Q: The target is the bacterial citrate lyase acyl carrier protein.

Target sequence: MKMGQAGTLESNDIIITVSEAEKGSGIQVELTSIVLPQFGQMIRHTLERVCQHEGVTDVLITASDKGALDYTIAARLKTALQRAGMI

Starting nanobody, numbered sequentially: QVQLQESGGGLVAAGGSLRLSCAASGNTSNIGAMGWYRQAPGKERELVASIFSRGTTNYADSVKGRFTISRDNAKNTVYLAMASLKPEDTAVYYCAADETRGGWVVVNENGGADYWGQGTQVTVSS

Modelled complex:
């Protein structure tokens, strides 16, 4: 199973780990975050948008967020996907 | 509807150990994460440890290396093994659970879980 990780546990960052998921499973996310649920929707939208743009349809994402902004989230996910060889 | 029942709290000397249990009952099929929060007098509730249904764990920095969270999926029960206890671990410990929705489960470090137990007191004496 190929995995990729990017980011840190520092303030204003997010650490993201990705791995391949079974065909047809879609995007599966396990998220630990310091932000209120409405900011969780921003995190969700960002992760989904990057996966869509990169052509990734079936992935397990495990993330620990310490208040990252959307562009940081997008960058970390892209790097994690690259390190996993999924893009 | 999910109900959470904690057990295992009590009084213990510093350096000692306790094991907390939390049994989930009711409509548990969509529970994607369970965990423990604690609230000491005069302080805000904080996440202690969580475990996702796929087994990924998270710990507060203050308990890393001393506490271990585990899950028995067959019993819908999570455990918190607490070792090397310190007086500052004294708090009410709450079990919490979060549902998976559309492939997503979120554990909020600042609270806000979908379901809560009633709490169990842990007191660590010097």
């Amino acid at each position: 199973m190929k995995m990729g990780q990017a980011g840190t546990l520092e303030s204003n960052d997010i650490i993201i780990t990705v791995s391949e998921a079974e065909k047809g499973s879609g995007i599966q996310v396990e998220l630990t975050s310091i932000v209120l649920p409405q900011f969780g929707q921003m995190i969700r939208h960002t992760l989904e948008r990057v996966c869509q743009h990169e052509g990734v349809t079936d992935v397990l994402i495990t993330a620990s967020d310490k208040g990252a902004l959307d562009y940081t989230i997008a960058a970390r996910l892209k790097t994690a996907l690259q390190r996993a060889g999924m893009i | 509807q999910v109900q959470l029942q904690e057990s295992g709290g009590g009084l213990v000397a510093a350096g000692g150990s306790l094991r907390l249990s939390c049994a989930a009952s009711g409509n548990t099929s969509n529970i994607g994460a369970m965990g423990w929060y604690r609230q000491a007098p005069g302080k805000e509730r904080e996440l202690v440890a969580s475990i996702f249904s796929r087994g990924t764990t998270n710990y507060a920095d203050s308990v890393k290396g001393r506490f271990t969270i585990s899950r028995d999926n067959a019993k819908n029960t999570v455990y918190l093994a607490m070792a090397s206890l310190k007086p500052e671990d004294t708090a009410v410990y709450y079990c919490a659970a979060d549902e998976t929705r559309g492939g997503w489960v979120v554990v909020n470090e600042n609270g806000g879980a979908d379901y809560w137990g009633q709490g169990t007191q842990v007191t660590v004496s010097s």

A: All structures and binding outcomes here are computational predictions, and none has been measured.

Q: The first trial is W104Y, in the binder's CDR3. What happens?

A: Computed binding goes up, and this becomes the parent. Tryptophan lies against the target's V29, R44 and L47. Tyrosine keeps V29 and R44 but trades L47 for contact and a hydrogen bond with E48. The gain may come from keeping an aromatic ring while adding a hydroxyl suited to a partly polar site.

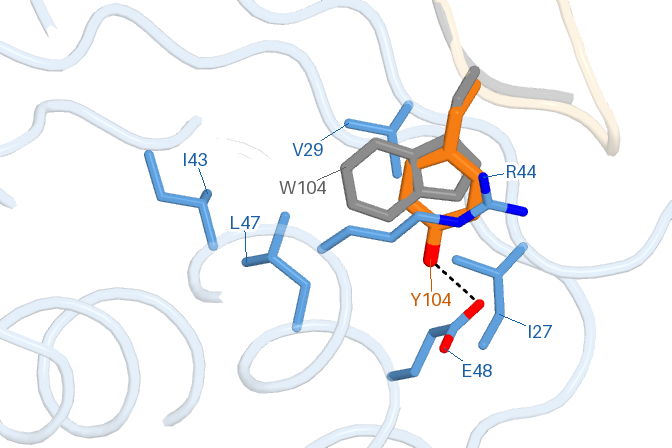
W104Y near target V29, R44, L47 and E48, with the old side chain gray, the new one orange and target residues blue. Only one of the repeated predictions is pictured each time, with dashes for its possible hydrogen bonds; only those that persist from model to model count as bonds in the text.

Q: What about E109V, further along CDR3?

A: It is strongly disfavored by the calculation. Glutamate touches target T32, S33 and I34 and forms a salt bridge with K66. Valine keeps the backbone hydrogen bond to S33 but loses T32 and the charge pairing, a likely cause of the drop. Binder N108 also loses its bond to the target's V35 backbone.

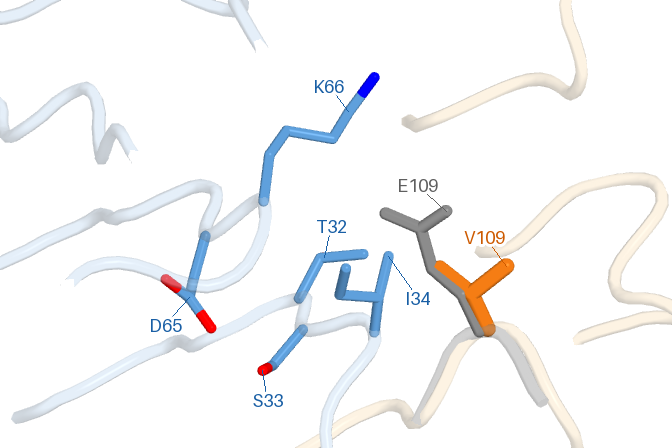
E109V beside target T32, S33, I34 and K66.

Q: And N108T, next door?

A: Computed binding falls sharply. Asparagine hydrogen-bonds to the backbone of target V35, whereas threonine rests against L36. Binder N110 also loses its bond to the target's I34 backbone, and binder T56 leaves target T62. A short, branched side chain may fit poorly beside this target loop.

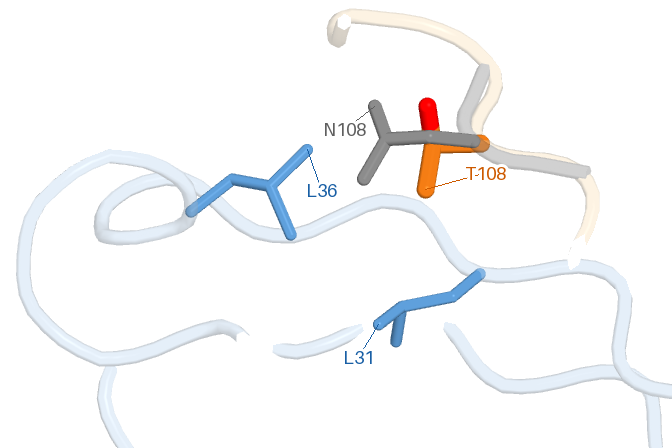
N108T near target L31 and L36, with the old binder laid onto the new pose.

Q: How does F52T, in CDR2, fare?

A: It is expected to hurt badly. The phenylalanine ring covers E30 and L31 on a target strand, a surface threonine is probably too small to span. The variant cannot be placed reliably on the target, so its contacts are unknown.

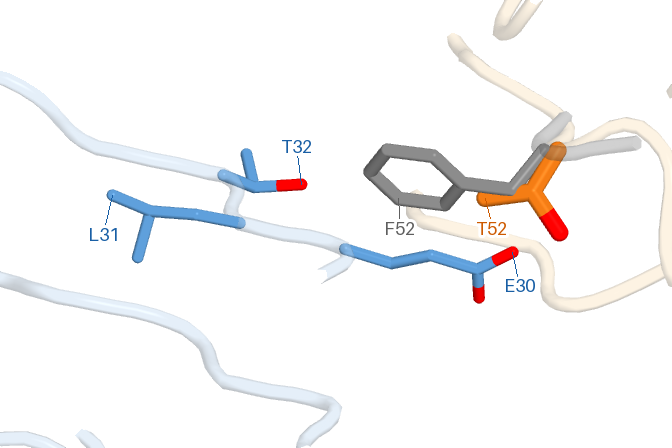
F52T laid onto the parent's pose, beside target E30, L31 and T32.

Q: What does E109L do?

A: Computed binding goes down. Leucine keeps the backbone bond to target S33 and touches T32, S33, I34 and K66, while binder N108 gains contact with target P37. That reach may explain why it costs less than valine, but a hydrocarbon cannot replace the salt bridge to K66.

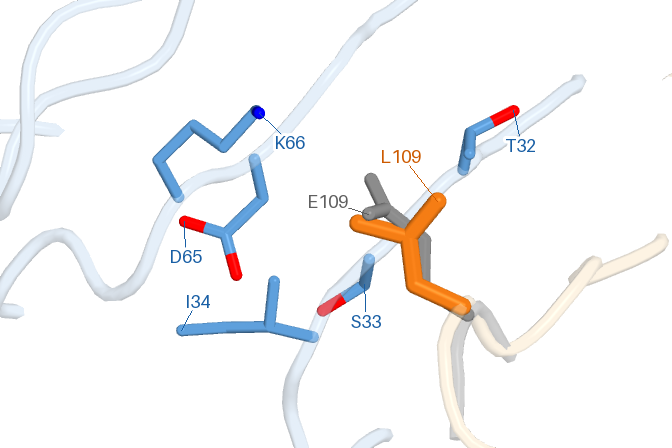
E109L beside target T32, S33, I34 and K66.

Q: What comes of S50V, in CDR2?

A: The calculation disfavors it. Serine and valine both only graze target T32, so the local contacts do not explain the result. Elsewhere, binder T56 gains a hydrogen bond to target E30 and binder V107 meets target T32, while binder N108 loses its bond to the target's V35 backbone.

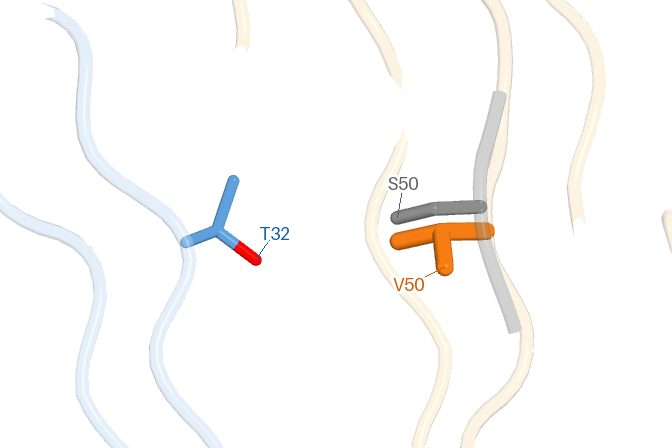
S50V next to target T32.

Q: And G103H, in CDR3?

A: This substitution is expected to hurt. Histidine preserves the backbone bond to target V29 and adds contact with Q28, while binder Y104 reaches target L31. Those additions do not account for the loss; perhaps the loop benefits from glycine's backbone freedom.

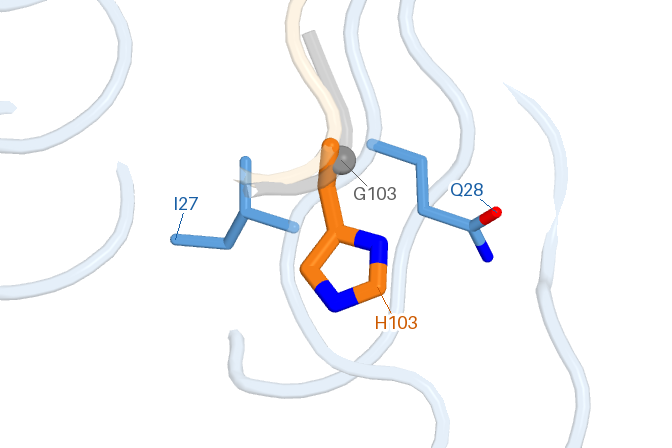
G103H near target I27 and Q28.

Q: What happens with V105P, in the same loop?

A: Computed binding drops steeply. Valine lies against target E30, and its backbone hydrogen-bonds to those of V29 and L31, as neighboring strands do in a sheet. Proline has no amide hydrogen and restricts the backbone, so it probably breaks this pairing. The prediction gives no dependable bound arrangement.

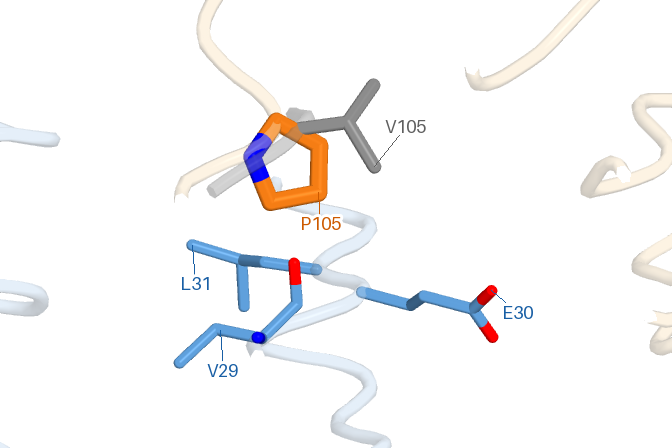
V105P laid onto the parent's pose, beside target V29, E30 and L31.

Q: How about N108Y?

A: It is favored by the calculation and joins W104Y in the parent. Asparagine's bond to the target's V35 backbone gives way to a ring lying across V35, L36, P37 and G40, where a loop meets a helix. Covering this largely nonpolar patch plausibly outweighs the lost bond. Binder R54 also gains a backbone hydrogen bond to target E30, and binder Y104 reaches target L31, though binder E109 leaves target T32.

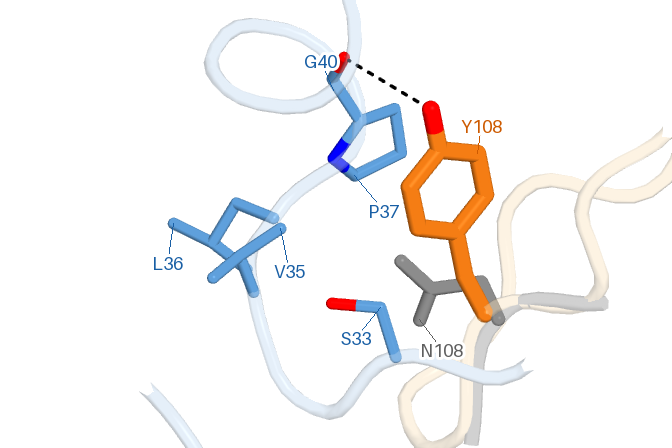
N108Y beside target V35, L36, P37 and G40.

Q: What does N58D, in CDR2, do to this parent?

A: Computed binding is essentially unchanged, and the parent keeps asparagine. Its hydrogen bond to target T32 is replaced by one from aspartate to S64, with T32 still in contact. This looks like an even exchange between hydroxyl partners.

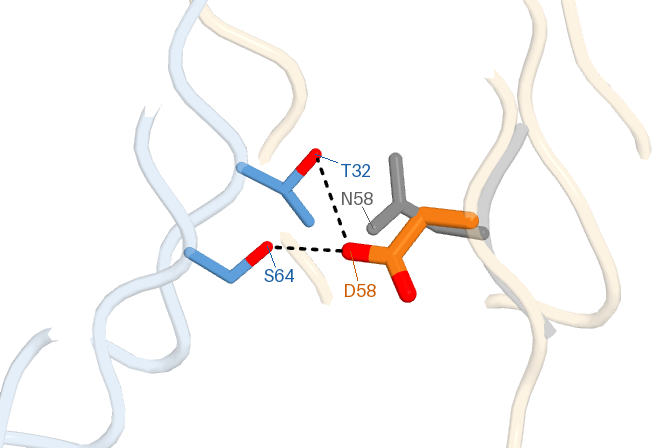
N58D near target T32 and S64.

Q: And Y108D?

A: Computed binding goes down. Aspartate only brushes target S33 and V35, and a short, charged group seems a poor match for the patch tyrosine covers. Among other changes, the backbone bonds from binder R54 to target E30 and binder G102 to target R44 disappear, although binder Y104 regains its bond to target E48.

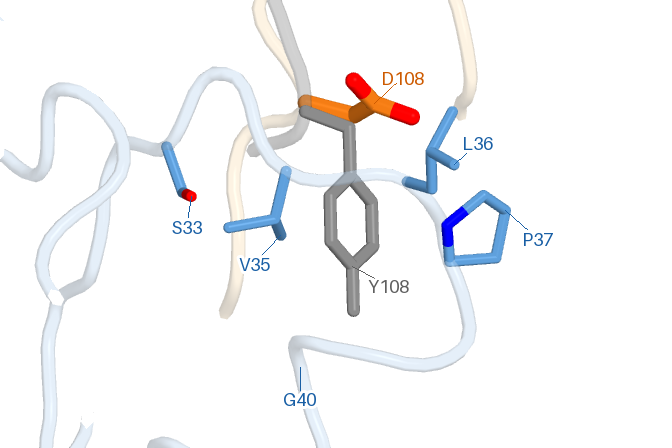
Y108D beside target S33, V35, L36, P37 and G40.

Q: What is the result of E109N?

A: The calculation heavily disfavors it. The salt bridge to target K66 goes and the binder shifts, with asparagine bonding to T32 and pairing its backbone with L31 instead of S33. Binder F52 leaves target L31 and picks up Q28 and L60. Polarity alone apparently cannot stand in for glutamate's charge and length.

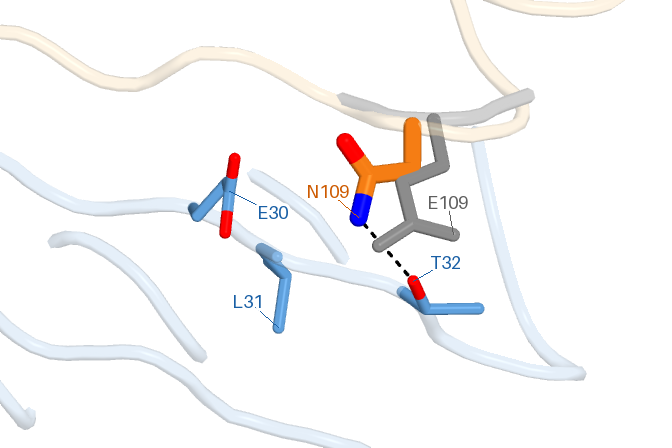
E109N near target E30, L31 and T32, with the old binder laid onto the new pose.

Q: What about T56I, in CDR2?

A: It is predicted to be neutral and is not carried forward. Both branched side chains rest on target T62, suggesting that threonine's hydroxyl matters little here.

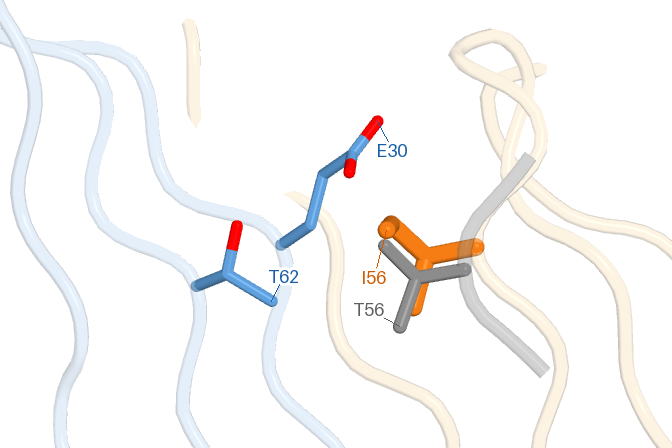
T56I near target E30 and T62.

Q: How does Y108Q fare?

A: It is expected to hurt. Of the target residues under tyrosine, glutamine retains only P37. Binder V107 and E109 gain contact with target T32, but binder R54 loses its backbone bond to target E30, and binder Y104 leaves target L31. A flexible amide seems to offer too little nonpolar surface.

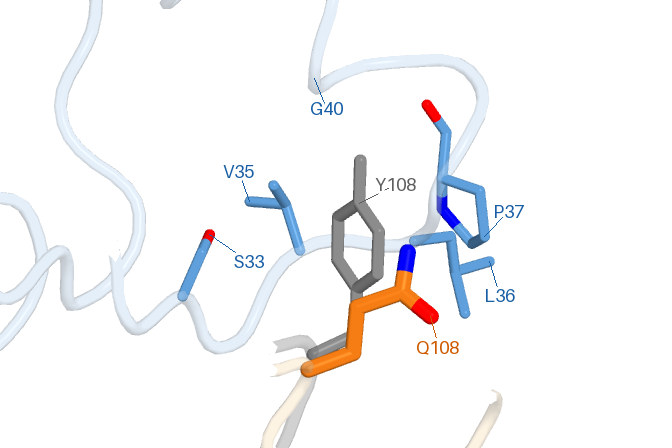
Y108Q beside target V35, L36, P37 and G40.

Q: And S53R, in CDR2?

A: Computed binding stays about level, so serine remains. Either residue makes only glancing contact with target E30. Although arginine carries the opposite charge, no salt bridge appears.

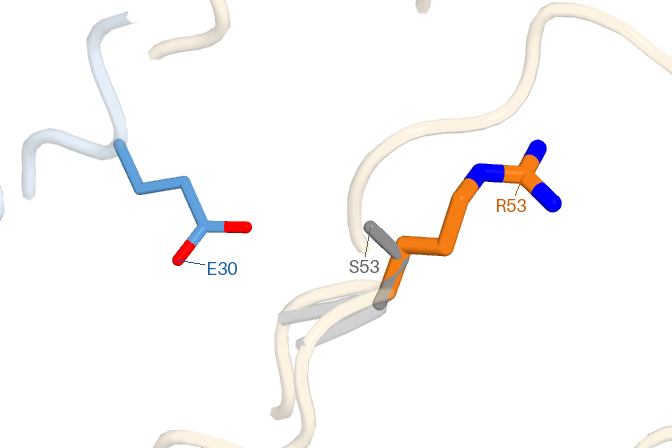
S53R next to target E30.

Q: What happens with Y104L?

A: It is strongly disfavored by the calculation. In this parent, tyrosine touches target V29, L31 and R44 and hydrogen-bonds to the G40 backbone. With leucine the binder docks differently, and the new residue meets target I27, V29, R44, L47 and E48, with a backbone bond to R44. Hydrophobic contact alone seems insufficient; a flat ring may help set the orientation.

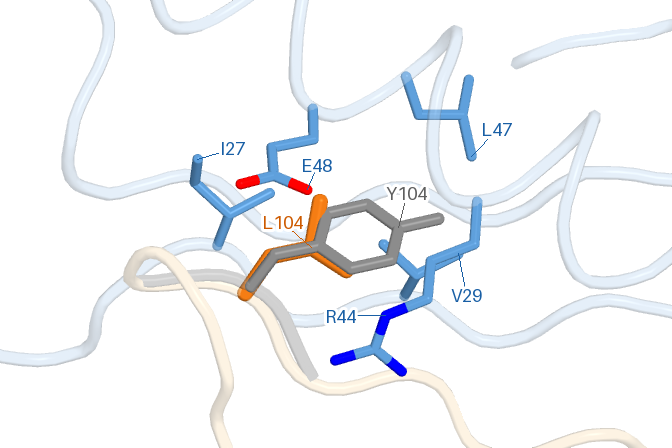
Y104L near target I27, V29, R44, L47 and E48, with the old binder laid onto the new pose.

Q: What does Y108K do?

A: Computed binding declines. Lysine touches target P37 but gives up V35, L36 and G40. Binder Y104 loses target L31 while gaining a bond to the R44 backbone. Since acidic, neutral and basic replacements all fall short, the missing ring is a likelier cause than any particular charge.

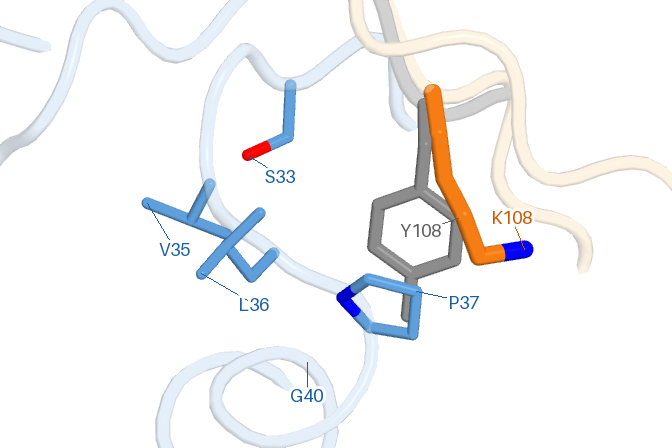
Y108K beside target V35, L36, P37 and G40.

Q: And Y104W, which restores the starting residue?

A: The calculation finds little difference, and the parent keeps tyrosine. Tryptophan retains target V29, L31 and R44 and adds I43 and L47, but lacks the bond to G40. Backbone bonds from binder R54 to target E30 and binder R101 to target R44 also go. Broader packing may offset these losses; tyrosine's earlier advantage is not evident with binder Y108 present.

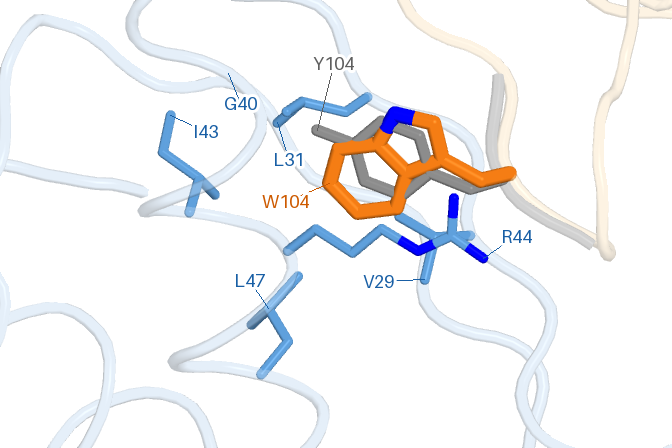
Y104W among target V29, L31, G40, I43, R44 and L47.

Q: Which design comes out best overall?

A: The one carrying W104Y and N108Y, whose computed binding is far above the start's and whose interface is predicted with confidence.

Final sequence: QVQLQESGGGLVAAGGSLRLSCAASGNTSNIGAMGWYRQAPGKERELVASIFSRGTTNYADSVKGRFTISRDNAKNTVYLAMASLKPEDTAVYYCAADETRGGYVVVYENGGADYWGQGTQVTVSS

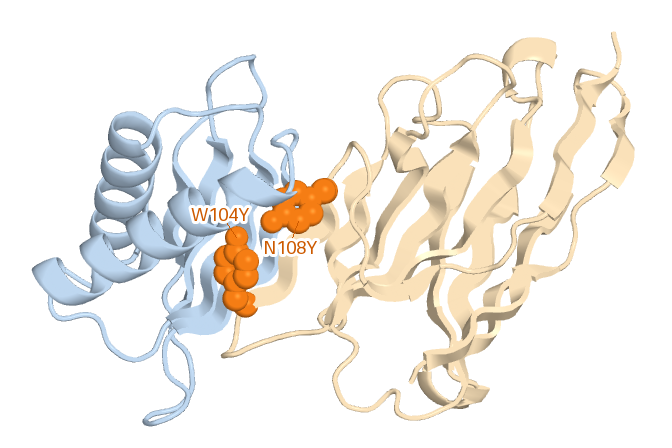
The final complex, with the target pale blue, the binder pale orange and binder side chains Y104 and Y108 as orange spheres.

Q: What does this target want from a binder?

A: The predictions favor a CDR3 that runs alongside the target's strand, with binder G103, V105, V107 and E109 pairing backbone to backbone with target V29, L31 and S33. On that frame they favor an aromatic residue at binder position 104, tyrosine or tryptophan, between the strand and the helix bearing target R44. They also favor tyrosine at 108 over the target's V35, L36, P37 and G40, and glutamate at 109 to pair with target K66.

In CDR2, the calculation prefers the ring of F52 against target E30 and L31, while positions 53, 56 and 58 each tolerate the substitution tried without gain. The predictions argue against proline at binder position 105, leucine at 104, nonaromatic polar residues at 108 and uncharged residues at 109, as well as valine at 50, threonine at 52 and histidine at 103.